# Nanobody substitutions against a bacterial DUF3253 domain-containing protein

An arginine on a helix of the target, a bacterial DUF3253 domain-containing protein, stood where the starting nanobody's CDR2 and CDR3 loops met. All structures and outcomes described here were computed, not measured, with each substitution's effect inferred from a prediction of the interface.

Target sequence, possibly a single domain of the protein: MSKASDAAPDVNIQEREIETRMLELLGQRSPGSSICPSDVARSLASEERAWRALMEPVRSTAESLARRGVVRVTQGTSDVDLSQPVKGPVRIRRGADWPE

Starting nanobody: QVQLQESGGGLVQAGGSLRLSCAASGNIDSDLPRGWYRQAPGKEREFVAGINGLGFASYADSVKGRFTISRDNAKNTVYLQMNSLKPEDTAVYYCAVAEDDFWRGVTDVKYWGQGTQVTVSS

The predicted pose of the binder on its target:
Amino acid sequence: MSKASDAAPDVNIQEREIETRMLELLGQRSPGSSICPSDVARSLASEERAWRALMEPVRSTAESLARRGVVRVTQGTSDVDLSQPVKGPVRIRRGADWPE
Amino acid sequence: QVQLQESGGGLVQAGGSLRLSCAASGNIDSDLPRGWYRQAPGKEREFVAGINGLGFASYADSVKGRFTISRDNAKNTVYLQMNSLKPEDTAVYYCAVAEDDFWRGVTDVKYWGQGTQVTVSS
């Protein structure tokens, strides 16, 4: 059997944990508010090396939720698509299909 | 028109304390991180401390344990409490507002203040 699954974190469990935390943090703020990917990463890991390692998984989770309409990923007032190269920081906001 | 106004700088003896304030005015998103950078003569501007919209604070290694960042969202103001000051803390201190939590450095900074001088005498 491949050892790739033993050497890498379980993507489904990690993604569910990231998704849960992202929705929790965003839901604790007013509906028009935003958070950034590092807010989520830092809520999951306190040490800098650890939360920096979570930045790509967090961005990937935001992309997945954005495809489902649950969140929006924005630069300024414009939506951006994280499946494509995106330069600069982004904000995460509630989407049209945000669960109440 | 976003404006950042620093105050609280000045001259202090080594071992002393100062509290910097930065009040923001204009239409600025209160969710955006706030922070402090500093620049000594002949050196590059360097990160000192940041605090995001959720209250997570970050510090440069050189100031950890001596400096504390905080914010008052009602006053749209960020503070830097500087204790146990050393001559090497002498610099112009700049208030900053970022789009993300300063983790990419200055490329995250959207607005800069004018700066306030801090001078620590030995």

Numbering runs sequentially along each chain and follows no antibody scheme. The arginine was Arg42, in a site that also included the target's charged Arg29, Asp39 and Arg91 and its nonpolar Leu25, Trp51, Met55 and Pro89. Each trial made one substitution in the best binder so far, called the incumbent.

Trial 1. L54I replaced a CDR2 leucine that rested against the target's Leu25, Arg29 and Asp39. Predicted binding was essentially unchanged, and the starting design remained the incumbent. Isoleucine touched the same residues, suggesting that this patch accepted either branching pattern in an aliphatic side chain.

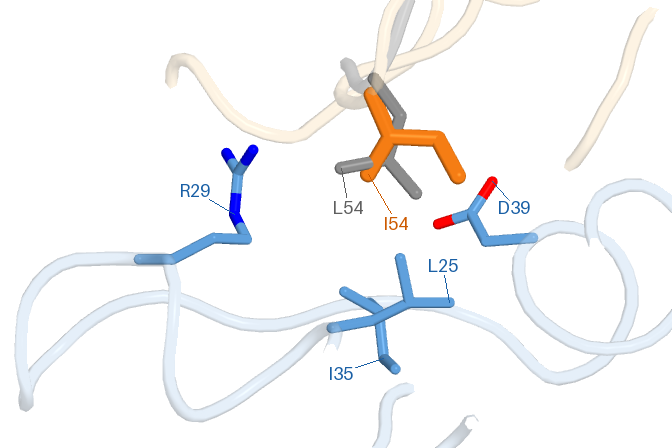
L54I is shown with the old side chain in gray, the new one in orange, and target Leu25, Arg29, Ile35 and Asp39 in blue. Dashes in these pictures mark polar contacts in a single prediction; only those that persist from model to model count as bonds in the text.

Trial 2. S58G removed a CDR2 side chain that hydrogen-bonded to target Arg42. Predicted affinity stayed about level, so serine was retained. Glycine made no steady contact, and the binder's neighbouring Ala57 lost its backbone bond to Arg42. These bonds may have contributed little, or a new one from the binder's Asp31 backbone to target Arg91 may have compensated.

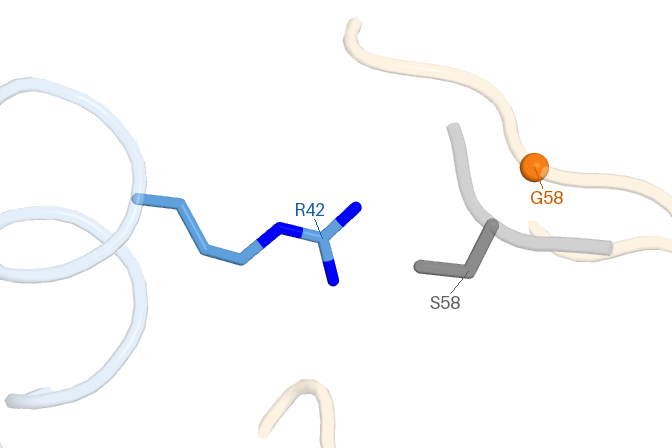
S58G is shown beside target Arg42.

Trial 3. A57T altered a CDR2 alanine whose backbone hydrogen-bonded to target Arg42. Predicted binding improved, and this design became the incumbent. Threonine made only the same backbone bond. Elsewhere, the binder's Asp31 and Glu99 gained contacts with target Arg91 and its Asp108 met target Pro89, while its Gly53 lost a backbone bond to target Arg29. Nothing local explained the gain, which may have been indirect.

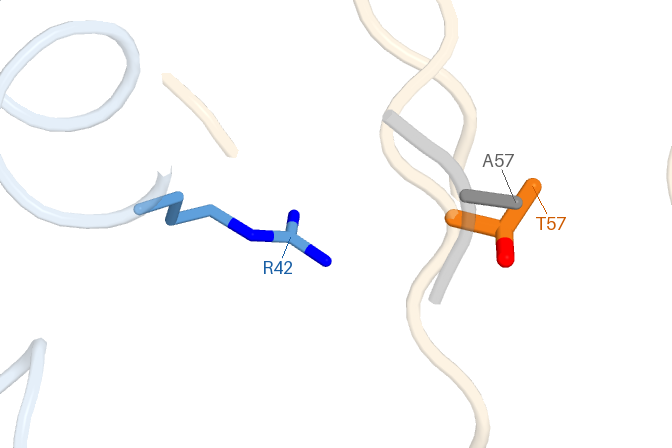
A57T is shown with target Arg42.

Trial 4. F56S exchanged the CDR2 phenylalanine lying against target Arg42 for a small polar residue. Predicted affinity decreased, and the substitution was dropped. Serine had no steady partner, and the packing of the binder's Glu99 and Asp108 on target Arg91 and Pro89, respectively, disappeared. The ring probably offered the arginine a broad surface that serine could not supply.

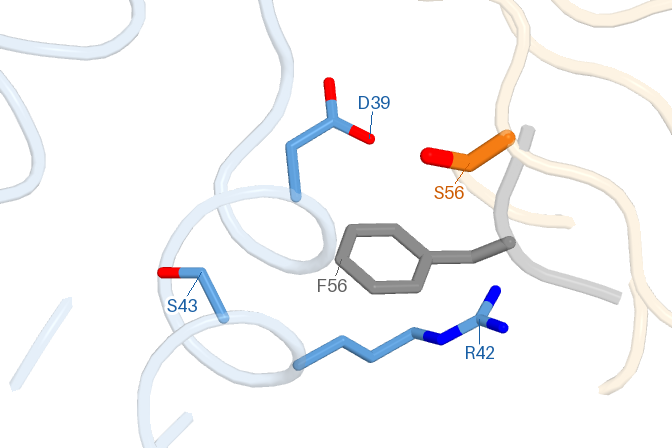
F56S is shown near target Asp39, Arg42 and Ser43.

Trial 5. D100L put leucine in place of a CDR3 aspartate that touched target Cys36 and hydrogen-bonded to target Ser38. Predicted binding was reduced relative to the incumbent. Leucine reached the target's Cys36 and Pro89 but could not bond to Ser38, and the binder's Trp103 lost contacts with target Arg52 and Met55. Added nonpolar contact apparently did not repay the loss of a polar partner for the serine.

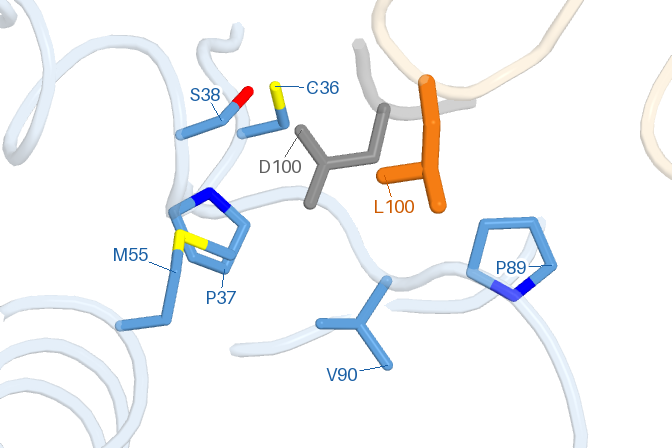
D100L is shown among target Cys36, Pro37, Ser38, Met55, Pro89 and Val90.

Trial 6. L54Y introduced an aromatic ring where the binder's leucine met target Leu25, Arg29 and Asp39. The result was a decrease in predicted affinity, and leucine stayed. Tyrosine kept those partners, reached target Ile35, and hydrogen-bonded to Arg29 and the Leu25 backbone. However, the binder's Asp31 lost its contacts with target Ser33, Ser34 and Arg91, so the ring may have been accommodated at the expense of CDR1.

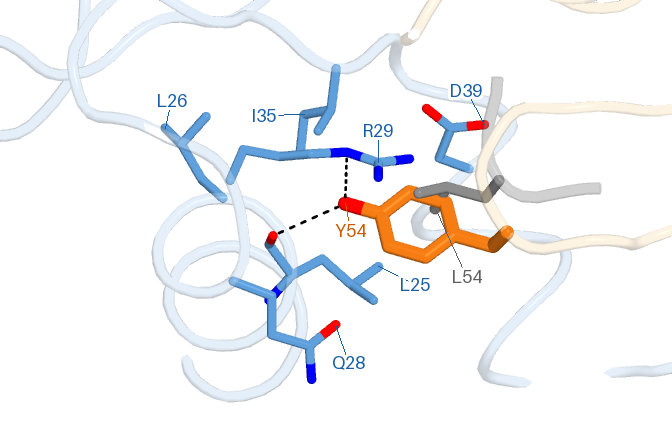
L54Y is shown with target Leu25, Leu26, Gln28, Arg29, Ile35 and Asp39.

Trial 7. D100F returned to the CDR3 aspartate beside target Cys36 and Ser38, this time with phenylalanine. Predicted binding was greatly reduced, and the incumbent stood. The nanobody could not be placed reliably, leaving no contacts to interpret. Together with the leucine result, this suggested that the position needed a compact hydrogen-bond acceptor and tolerated nonpolar bulk poorly.

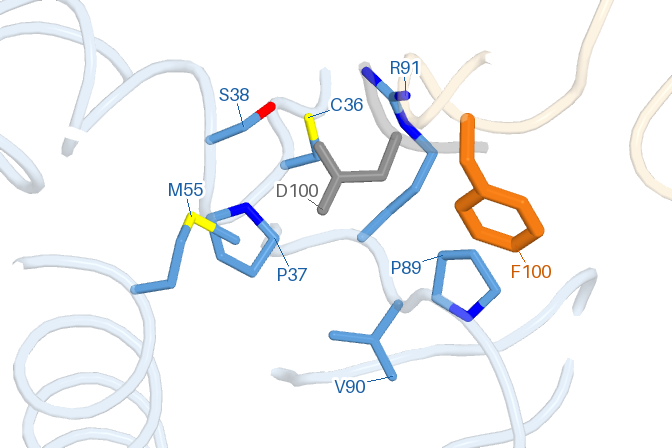
D100F is shown amid target residues including Cys36, Ser38, Pro89 and Arg91.

Trial 8. D101Y replaced the next CDR3 aspartate, which in the incumbent touched and hydrogen-bonded to target Ser38 and formed a salt bridge with target Arg42, while lying near the like charge of target Asp39. Predicted affinity decreased sharply, so aspartate was kept. No dependable model of the complex emerged. Losing the salt bridge, or crowding the site with a ring, probably outweighed any relief of charge repulsion.

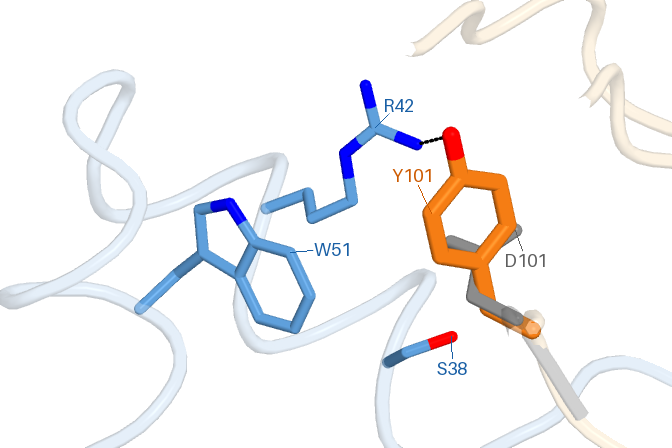
D101Y is shown beside target Ser38, Arg42 and Trp51.

Trial 9. G53R added a long, positive side chain at a CDR2 glycine that only grazed target Arg29. A large reduction in predicted binding followed, and glycine remained. The binding geometry was too uncertain to show a cause. Repulsion from Arg29, lack of room and loss of glycine's backbone freedom were all plausible.

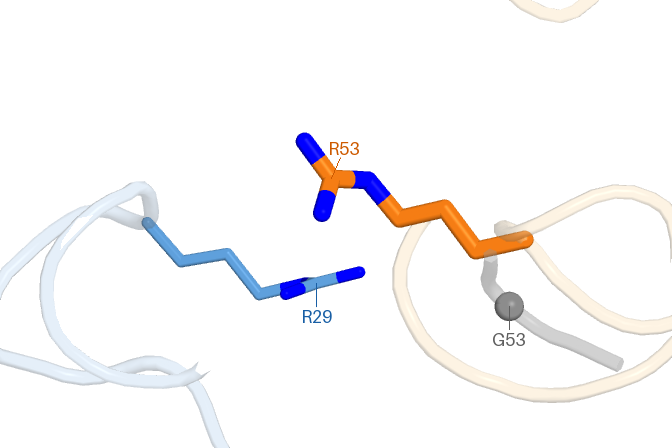
G53R is shown next to target Arg29.

Trial 10. F56K swapped the CDR2 ring resting on target Arg42 for lysine. Predicted binding was reduced, and the substitution was not carried forward. Lysine still lay against Arg42, while the binder's Asp101 gained a backbone bond to target Ser38 and its Asp108 left target Pro89. Since neither serine nor lysine matched phenylalanine, a flat, uncharged face probably suited the arginine better, and lysine may also have repelled it.

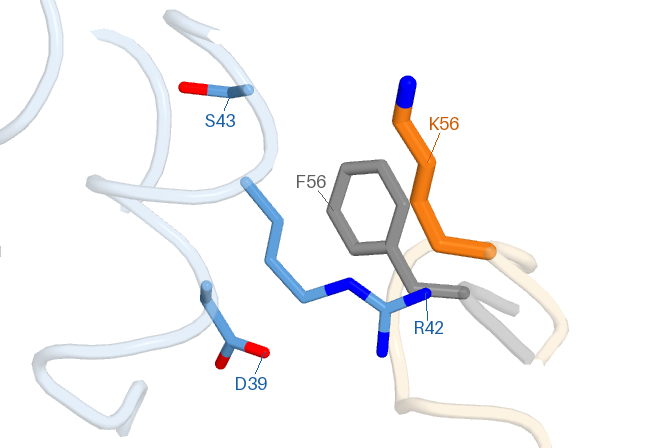
F56K is shown with target Asp39, Arg42 and Ser43.

Trial 11. L54H placed histidine at the CDR2 leucine that contacted target Leu25, Arg29 and Asp39. Predicted affinity fell far below that of the incumbent, which was retained. The model gave no trustworthy arrangement of the two proteins. Taken with isoleucine and tyrosine, the result suggested that this patch preferred an aliphatic side chain to a ring bearing polar atoms.

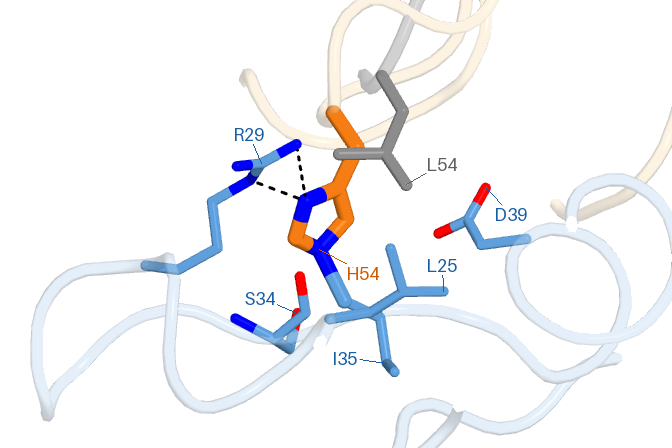
L54H is shown among target Leu25, Arg29, Ser34, Ile35 and Asp39.

Trial 12. N52S shortened a CDR2 asparagine that hydrogen-bonded to target Asp39. Predicted affinity increased, and Ser52 joined Thr57 in the new incumbent. Serine preserved the bond, while the binder's Phe56 now also touched Asp39 and its Pro33 met target Cys36. A shorter hydrogen-bond donor may have let the neighbouring loops settle closer to the target.

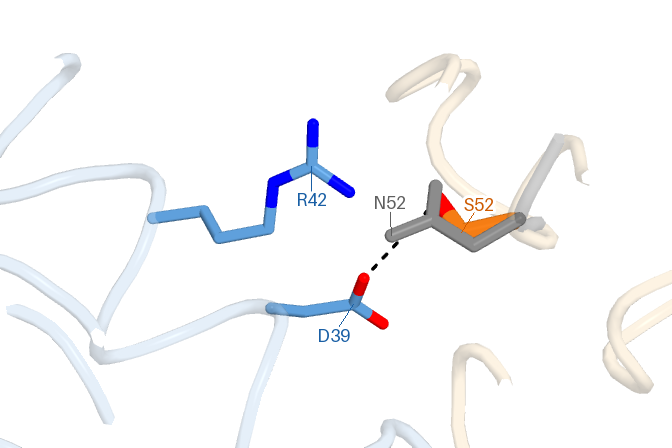
N52S is shown near target Asp39 and Arg42.

Trial 13. L54I was repeated in the Ser52 background, where the leucine still lay against target Leu25, Arg29 and Asp39. There was no appreciable change in predicted binding, and leucine was kept. Isoleucine again held the same partners, supporting the view that these aliphatic residues were interchangeable here.

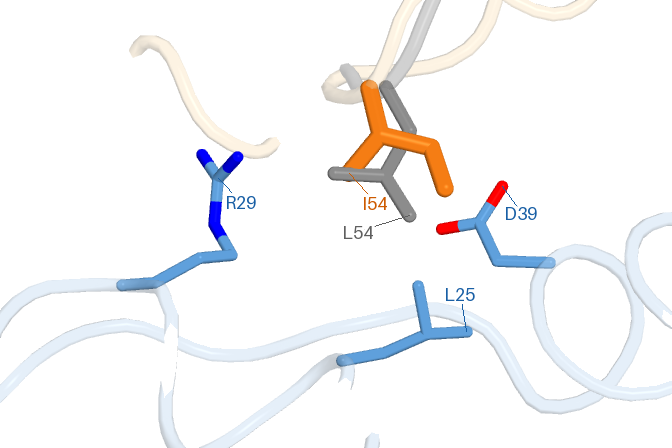
L54I is shown beside target Leu25, Arg29 and Asp39.

Trial 14. T57Q lengthened the side chain of the CDR2 threonine whose backbone bonded to target Arg42. Predicted affinity held roughly steady, leaving the incumbent in place. Glutamine kept that bond and added nothing, as might be expected of a contact made through the main chain.

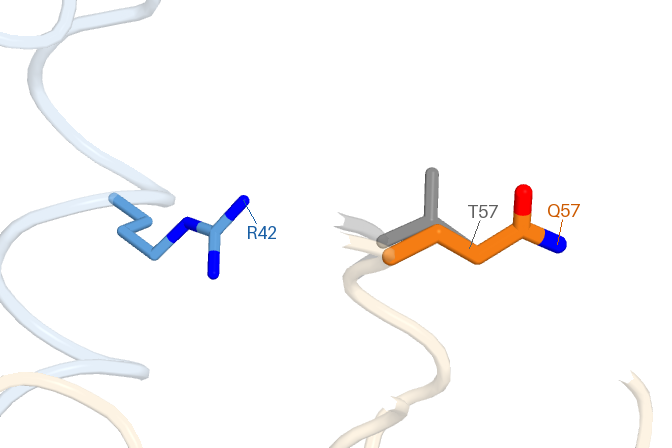
T57Q is shown with target Arg42.

Trial 15. D31Y replaced a CDR1 aspartate that formed a salt bridge with target Arg29, touched target Ser33 and Ser34, and hydrogen-bonded to the Ser34 backbone. Its own backbone bonded to target Arg91. Predicted binding was strongly reduced, and the substitution was discarded. Tyrosine merely leaned on Arg29, with the rest of the network gone. A short, negative side chain seemed able to serve both the arginine and the nearby backbone as tyrosine could not.

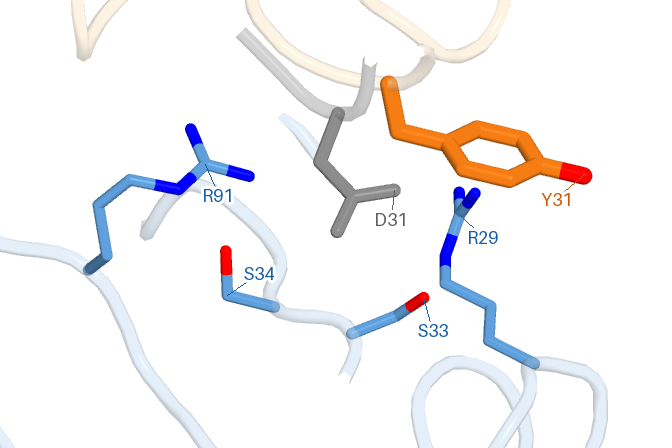
D31Y is shown among target Arg29, Ser33, Ser34 and Arg91.

Trial 16. T57A restored the original alanine where the binder's threonine made a backbone bond to target Arg42. Predicted binding was effectively unchanged, so threonine stayed. The bond persisted with alanine. Threonine's earlier advantage was therefore not evident once the binder carried Ser52, and the contacts did not reveal why.

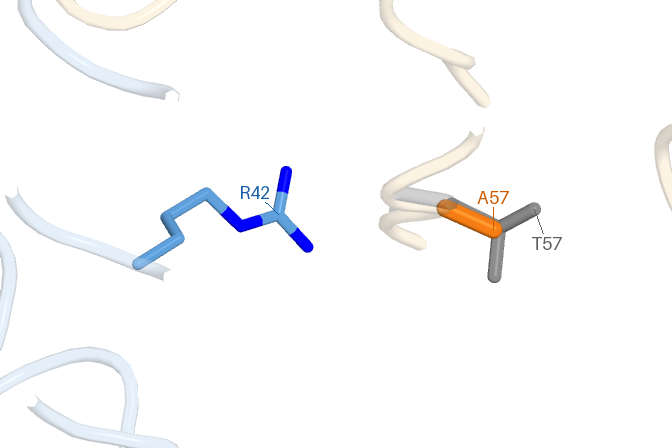
T57A is shown next to target Arg42.

Trial 17. P33I exchanged a CDR1 proline that rested on target Cys36 for isoleucine. The substitution improved predicted binding and entered the incumbent. Isoleucine itself only brushed Cys36, and the new hydrogen bonds all came from the binder's CDR3: Glu99 to the backbone of target Gly76, Asp100 to that of target Ser38, and the Phe102 backbone to target Arg52. Replacing the rigid proline may have let CDR3 sit differently.

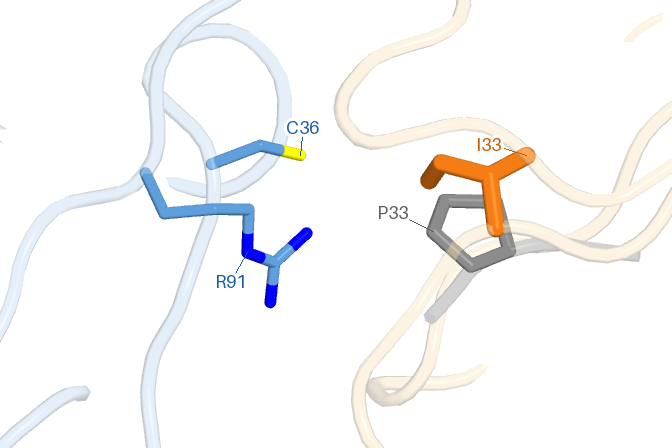
P33I is shown near target Cys36 and Arg91.

Trial 18. D108R reversed the charge of a CDR3 aspartate that touched target Pro89. Predicted affinity decreased steeply, and aspartate was retained. Arginine scarcely reached Pro89, and the nanobody shifted on the target. The binder's Asp31 lost its contacts with target Ser33 and Ser34 and traded its backbone bond to target Arg91 for a salt bridge, while its Phe47 and Phe56 met target Glu48 and Leu25, respectively. A long, positive side chain may have been unwelcome near the segment bearing Arg91.

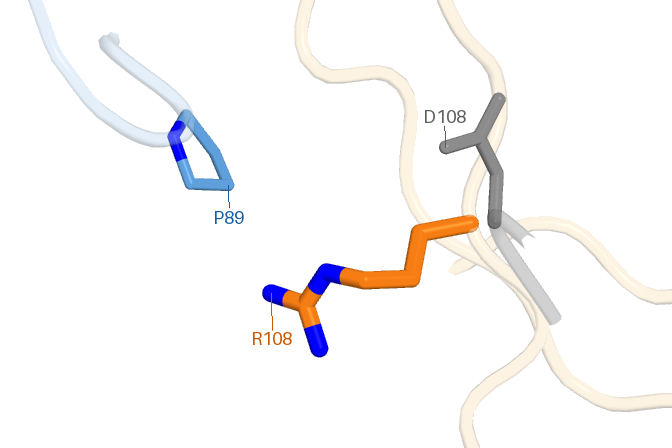
D108R is shown beside target Pro89, with the old binder superimposed on the new pose.

The best design overall came from trial 17 and carried P33I, N52S and A57T. Its predicted binding was greatly improved over the start, and its interface was modelled with confidence.

Final nanobody: QVQLQESGGGLVQAGGSLRLSCAASGNIDSDLIRGWYRQAPGKEREFVAGISGLGFTSYADSVKGRFTISRDNAKNTVYLQMNSLKPEDTAVYYCAVAEDDFWRGVTDVKYWGQGTQVTVSS

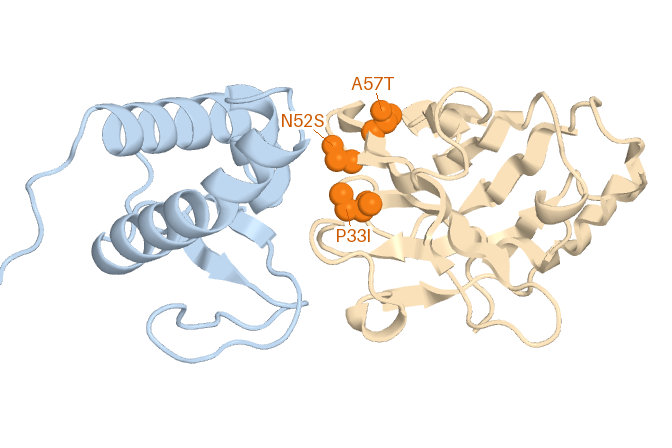
The whole final complex is shown with the target in pale blue, the binder in pale orange, and the side chains that differ from the start as orange spheres.

In the final model, CDR3 lay differently despite its unaltered sequence. The binder's Phe102 covered target Trp51, Arg52 and Met55, where its Trp103 had begun, and Trp103 rested on target Pro89. The binder's Arg104 and framework Lys64 formed salt bridges with target Glu48. None of these positions was substituted, so their contributions remained untested.

Against this target, the predictions favored short acidic side chains on the binder: Asp31 facing the target's Arg29 and Ser34, Asp100 facing its Ser38, and Asp108 beside its Pro89. Aspartate was also much preferred to tyrosine at binder position 101, although its earlier contacts were absent from the final model. In CDR2, they favored serine over asparagine at 52 as a donor to target Asp39, leucine or isoleucine at 54 against target Leu25, and phenylalanine at 56 over target Arg42. Isoleucine was preferred to proline at binder position 33, probably for indirect reasons, while 57 and 58 were tolerant of the residues tried. The predictions disfavored bulky replacements for the binder's interface aspartates, polar rings at 54, serine at 56, and positive side chains at 53, 56 or 108 on a binder facing an already arginine-rich surface.